Q: What is the target?

A: It is NADH ubiquinone oxidoreductase from Pseudomonadota, possibly just one domain. The site consists mostly of loops, with some strand and helix residues. None of these binders has been made or tested, so all structures and binding effects are predictions.

Q: The target sequence is: MKQNIFSLGLAGTLMMHCASGFADDLLIDDFSDDASSRWEFIADGVMGGVSYGSVQFNHVEKNDVMILSGTVSTENNGGFIQARRALSVDKTRDYQGIMLTVKGNGEEYFLHLRSFWTLLPWQYYQAGFKTDSNWKEVAIPFSAFKPSSRVLPKNIASKDVESLGVVAFGRDHEASITITDIRLY

The starting minibinder is: MNAKVKALFEEAVKLGNSHSPSFWEKHFDDFDELSTLFAKAMSKGQNVTDEEIKEIYEQIQKIREIAAQ

This is the structural model for those sequences.
Amino acid sequence: MKQNIFSLGLAGTLMMHCASGFADDLLIDDFSDDASSRWEFIADGVMGGVSYGSVQFNHVEKNDVMILSGTVSTENNGGFIQARRALSVDKTRDYQGIMLTVKGNGEEYFLHLRSFWTLLPWQYYQAGFKTDSNWKEVAIPFSAFKPSSRVLPKNIASKDVESLGVVAFGRDHEASITITDIRLY
Amino acid sequence: MNAKVKALFEEAVKLGNSHSPSFWEKHFDDFDELSTLFAKAMSKGQNVTDEEIKEIYEQIQKIREIAAQ
């Protein structure tokens, strides 16, 4: 009974599974080329312009990056800045979530997802994530996204996503987040 | 979709786009009620009633009044 698992059989199985590999990420954006044409900056300027910022695309430390930065003010019952892009995902594949490679200023930021059924501006799916001053990978499963409205389906899948937003809001703070890639995993 | 409901939907989109996610979250119940009223009205198509249309209008005005405070 000492070799009922047989090293050859187990080793062969592991080698076959490792060799066949099933983890296929889909690049959403690495901020190369004309990234500024893919991303829209949005702020609350229509409310009197108390929050302000920008989205910028630079080459930093051998990486193309997107930088969302600005001042978020909650005066007049709110404030936000956001970078948003459209996205179309292959409906024949399932993904577990969204992975970002980011660094920031220690603030919390949010992802907003919209679909063909999130018809109103206050309808989206949201998940938060924290940053620090070091580059790190942040993995956010689709199950972590919460609908903003009771009439929305409770879950959103990769095939349903029509836009992705990176959002700073909810309190007075300086926003500074730098992103070098976004992937579906 | 009923033409009056469509016009109110366009007004609601403008209203929502004039406010931040923080404002939407602070007043979640008011925005969620508006979402519910639209879902109901849209499911009825041309059978939506004048009272249902009035409820949408009044909810939009309520949110505008909150925003003006």

How do they meet?

A: The binder's first helix rests on the target's Leu119–Pro121 loop segment. Its second helix surrounds target Trp122 and reaches target Phe169 and Arg150.

Q: What happens with Ala12→Val, Gly16→Asp and Asp32→Glu?

A: Computed binding drops sharply, leaving no reliable pose. Binder Ala12 and Gly16 lie near target Trp122, where larger residues may not fit. Binder Asp32 hydrogen-bonds to target Ser149 and salt-bridges to Arg150, a geometry that longer glutamate could upset.

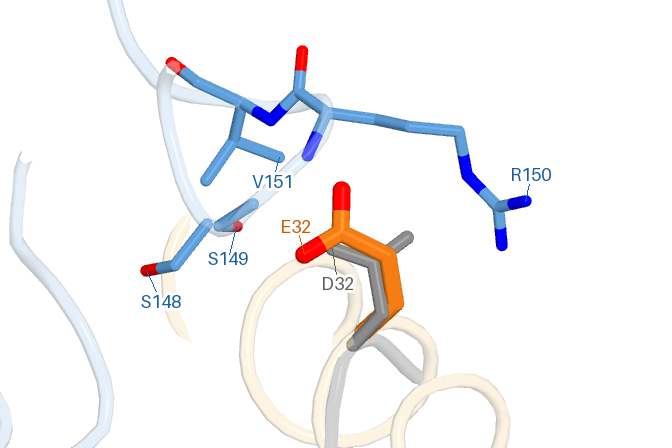
Asp32→Glu on the earlier pose, with the old side chain gray, the new one orange and target Ser148–Val151 blue. These views use one predicted model apiece and draw its polar contacts as dashes; the text follows the consensus of the predictions, so the two can differ.

Q: What about His19→Leu with Phe28→Lys?

A: They are predicted to strengthen binding, and this becomes the working design. Binder loop position 19 still grazes target Met47, and Lys28, in the second helix, remains peripheral near target Ser148. Binder Ser35 gains packing against target Val151 and binder Ala67 a backbone hydrogen bond to target Asn77, although binder Asp32 loses its bond to the target's Arg150 backbone. Neither substitution can be credited alone.

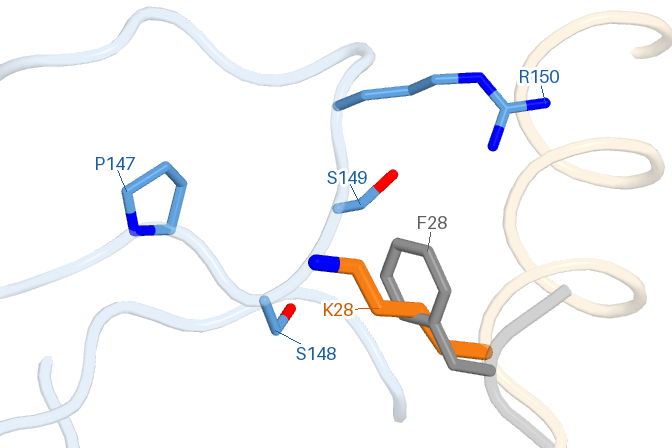
Phe28→Lys beside target Pro147–Arg150.

Q: And Phe9→His, Thr36→Glu and Gln46→Glu?

A: The set is predicted to be neutral and is not kept. The pose changes, with binder position 9 trading target Leu119 and Leu120 for packing and a backbone hydrogen bond at target Phe116. Binder Glu36 settles against target Val151, while binder position 46 stays uninvolved.

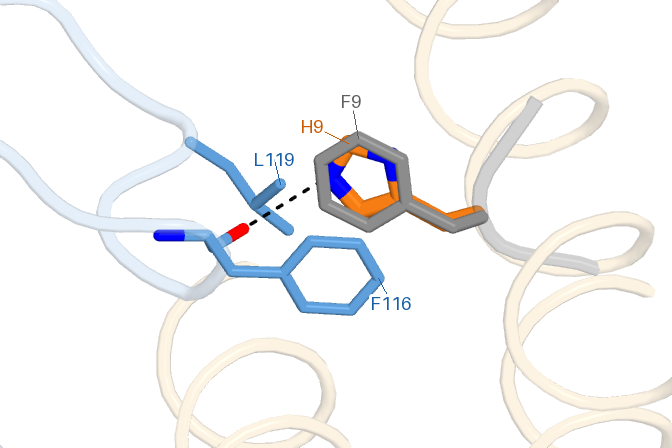
Phe9→His near target Phe116 and Leu119, with the old binder laid onto the new pose.

Q: How do Glu25→Asp and Asp32→Tyr fare?

A: They bring a large predicted loss and no dependable pose. Binder Glu25 hydrogen-bonds to target Tyr124 and Gln126, which shorter aspartate may not reach. Tyrosine lacks the charge that pairs binder Asp32 with target Arg150.

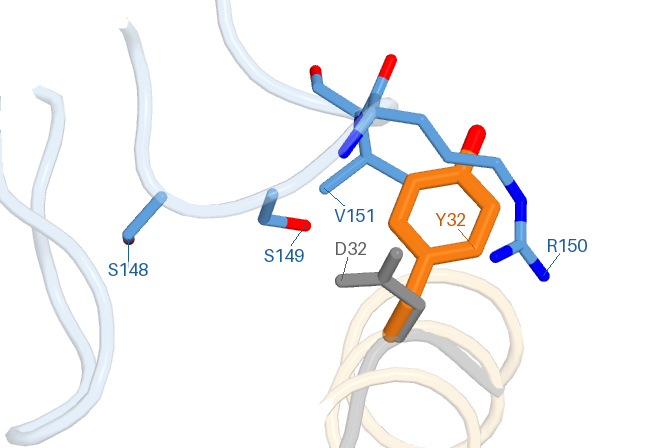
Asp32→Tyr on the earlier pose, beside target Ser148–Val151.

Q: What do Ser22→Ala and Glu33→Asp do?

A: Computed binding hardly moves, so the working design stands. Binder position 22 loses its hydrogen bond to the target's Gly170 backbone, while position 33 goes from brushing target Arg150 to forming a salt bridge with it. These second-helix changes may offset each other.

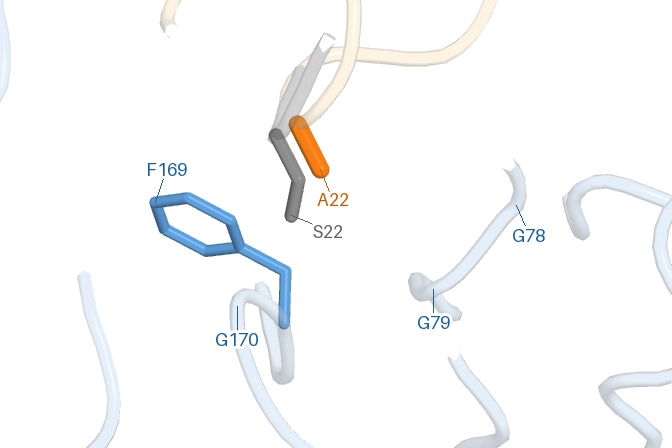
Ser22→Ala near target Gly78, Gly79, Phe169 and Gly170.

Q: What of Phe23→Met, Glu33→Met and Ala67→Leu?

A: They are predicted to be very damaging, and the binder's placement becomes uncertain. Binder Phe23 and the backbone of third-helix Ala67 both meet target Asn77, so reshaping them may disturb that contact. Met33 also removes a binder acid near target Arg150.

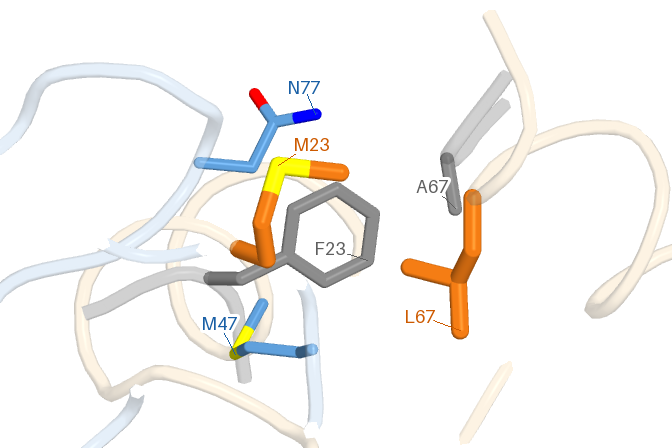
Phe23→Met and Ala67→Leu near target Met47 and Asn77.

Q: And Gln46→Glu with Glu58→Ala?

A: The pair is predicted to be tolerated, without a gain, and is left behind. Neither binder position, in a loop and the third helix respectively, holds a target contact before or after, though some contacts shift elsewhere.

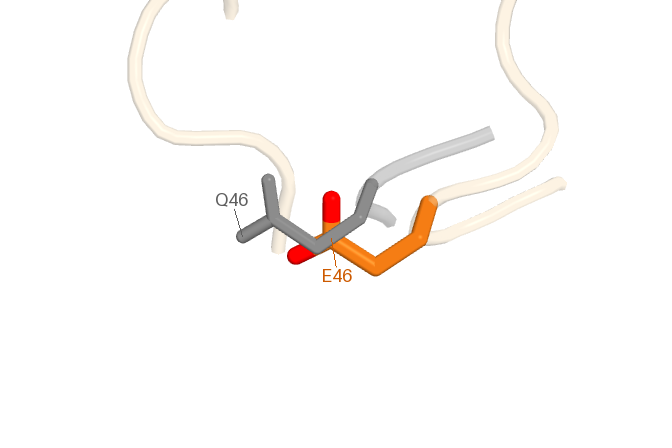
Gln46→Glu, with no target residue close enough to draw.

Q: What follows from Trp24→Leu, Glu25→Trp and Phe31→Val?

A: Computed binding falls steeply, with no trustworthy pose. Binder Trp24 lies against target Pro121, Trp122 and Tyr124, and binder Phe31 against that same Trp122. Smaller side chains probably cover this patch poorly, while tryptophan at 25 replaces a hydrogen-bonding acid with bulk.

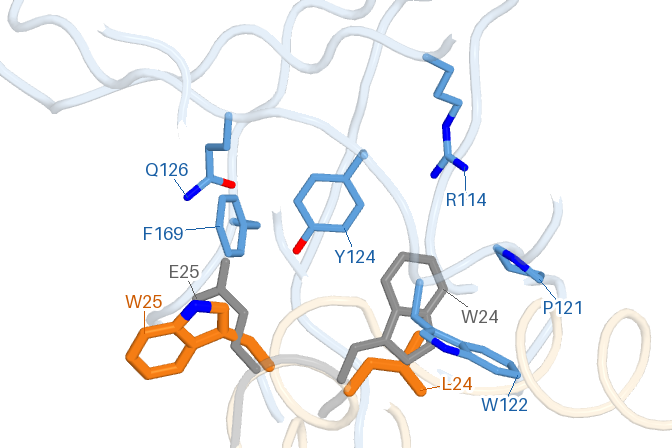
Trp24→Leu and Glu25→Trp on the earlier pose, near target Pro121, Trp122, Tyr124 and Phe169.

Q: How about Leu19→Phe, Asp32→Ile and Thr36→Phe?

A: They are predicted to be strongly deleterious, and no clear pose emerges. Isoleucine cannot reproduce binder Asp32's polar bonds to target Ser149 and Arg150. That is a plausible cause, but the new rings, replacing light contacts with target Met47 and Val151, could contribute.

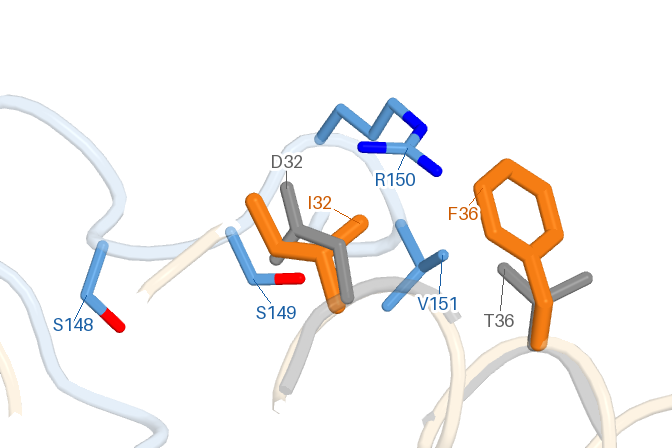
Asp32→Ile and Thr36→Phe on the earlier pose, beside target Ser148–Val151.

Q: What about Thr36→Glu, Ala39→Leu and Ile66→Lys?

A: Computed binding goes up, and all three enter the working design. Where threonine only grazes target Val151, binder Glu36 presses against it and Arg150, forming a salt bridge with the arginine. Binder positions 39 and 66 have no lasting target contact either way. The charge pair is a likely contributor, but it is not isolated, and the earlier design containing Glu36 shows no gain.

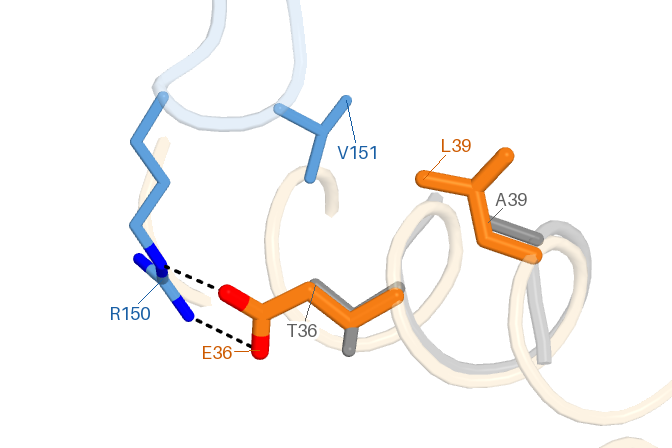
Thr36→Glu and Ala39→Leu with target Arg150 and Val151.

Q: And Ser18→Asn, Ser22→Asn and Asp50→Pro?

A: The predicted effect is neutral, and none is retained. Binder Asn18 stays at the fringe near target Met47, Asn22 fits more closely against target Gly170, and third-helix position 50 remains off the interface.

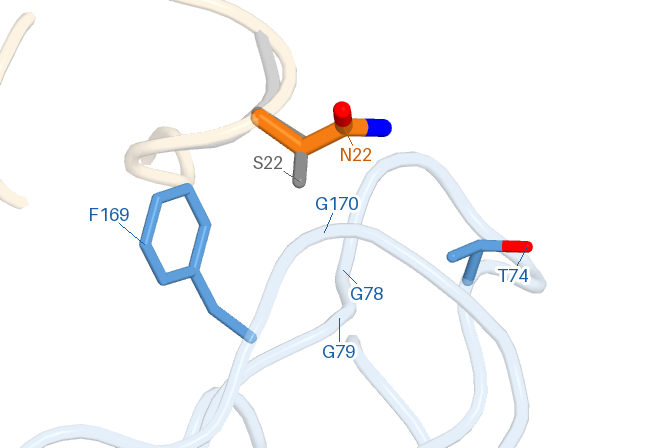
Ser22→Asn near target Gly78, Gly79, Phe169 and Gly170.

Q: What comes of Ser18→Pro, Glu25→Ile and Lys28→Gly?

A: The predicted loss is large, and the pose is unresolved. Isoleucine cannot keep binder Glu25's hydrogen bond to target Tyr124. Binder Ser18 and Lys28 touch the target only lightly, but proline and glycine may destabilize their helices.

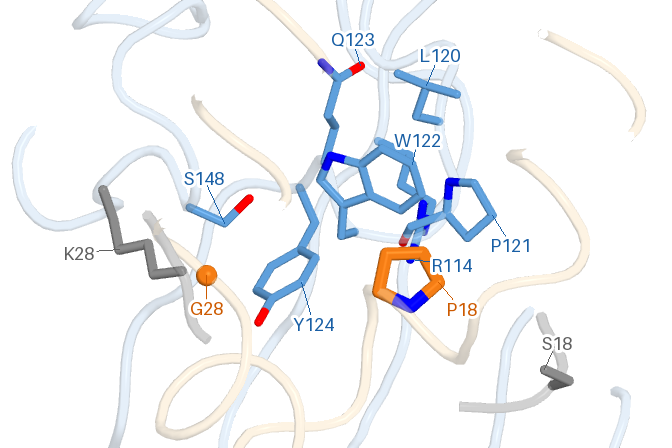
Ser18→Pro and Lys28→Gly on the earlier pose, with target Arg114, Leu120–Tyr124 and Ser148.

Q: How does a design with Phe9→Leu and Trp24→Tyr do?

A: The pair is predicted to weaken binding greatly. Binder Leu9 keeps target Leu120 but loses Leu119. Binder Tyr24 retains tryptophan's partners, yet neighboring Glu25 loses target Tyr124 and Phe169. The smaller side chains may subtly change how the helices sit.

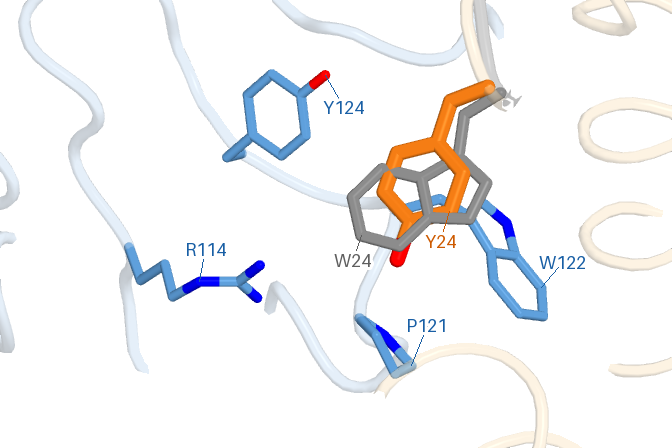
Trp24→Tyr among target Arg114, Pro121, Trp122 and Tyr124.

Q: What about Ser18→Pro, Ser20→Arg and Glu36→Asp?

A: Computed binding goes far down, without a credible pose. Binder loop residue Ser20 hydrogen-bonds to the target's Asn77 backbone and nestles against target Gly78 and Phe80, where arginine may be too large. Proline could distort the first helix, and aspartate may reach target Arg150 less easily.

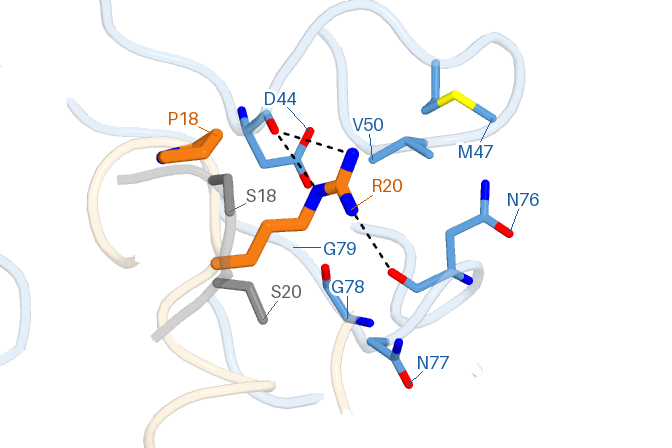
Ser20→Arg and Ser18→Pro near target Met47 and Asn76–Gly79.

Q: And Glu33→Leu with Leu39→Asp?

A: They are predicted to be deleterious and are dropped. Binder position 33 still only brushes target Arg150, and Asp39 now skims target Val151. Losing an acid near arginine or adding one near valine may cost something, but such faint contacts do not settle the cause.

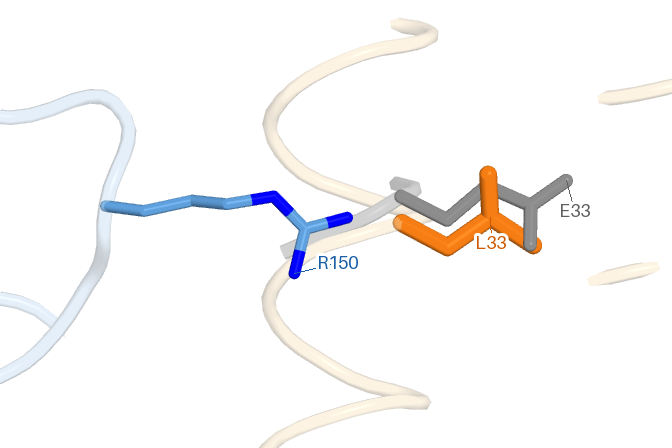
Glu33→Leu beside target Arg150.

Q: What happens with Phe9→His, Asn17→Asp and Glu58→Ala?

A: Computed binding goes down, so the working design stays. Binder His9 keeps target Leu120 but exchanges packing on Leu119 for a hydrogen bond to its backbone. Binder position 17 still meets target Pro121, and 58 remains out of contact. Greater polarity may suit this hydrophobic loop poorly, despite new packing from binder Phe38 and Met42.

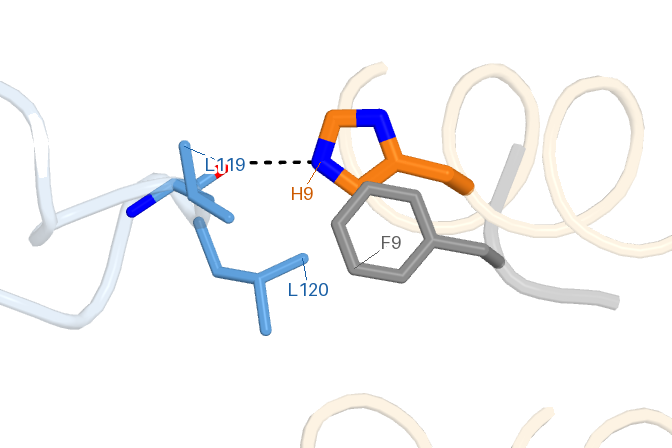
Phe9→His beside target Leu119 and Leu120.

Q: Which design is best overall?

A: The one carrying His19→Leu, Phe28→Lys, Thr36→Glu, Ala39→Leu and Ile66→Lys. It shows a large predicted gain over the start, with a confidently modelled interface.

Its sequence is: MNAKVKALFEEAVKLGNSLSPSFWEKHKDDFDELSELFLKAMSKGQNVTDEEIKEIYEQIQKIREKAAQ

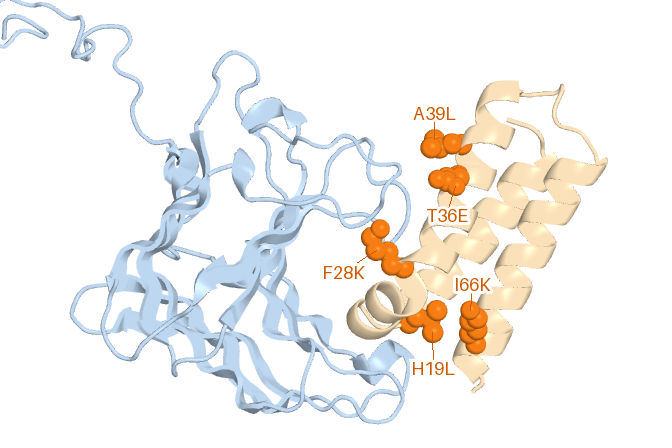
The final complex, with the target pale blue, the binder pale orange and substituted side chains as orange spheres.

Q: What does this target want from a binder?

A: The predictions favor hydrophobic cover for the target's Leu119–Tyr124 loop, supplied by the binder's aromatic Phe9, Trp24 and Phe31, along with Val13 and Leu34. They also favor acids around target Arg150, where binder Asp29, Asp32 and Glu36 all form salt bridges. Small binder residues Ser20 and Pro21 fit against target Phe80, while binder Glu25 and Ser35 hydrogen-bond to target Tyr124 and Trp122, respectively.

Binder position 22 tolerates alanine or asparagine. The predictions disfavor designs that replace binder Glu25 or Asp32, shrink Trp24, put arginine at 20, or introduce proline at 18 or glycine at 28. Because the substitutions come in groups, each single-position preference remains an inference.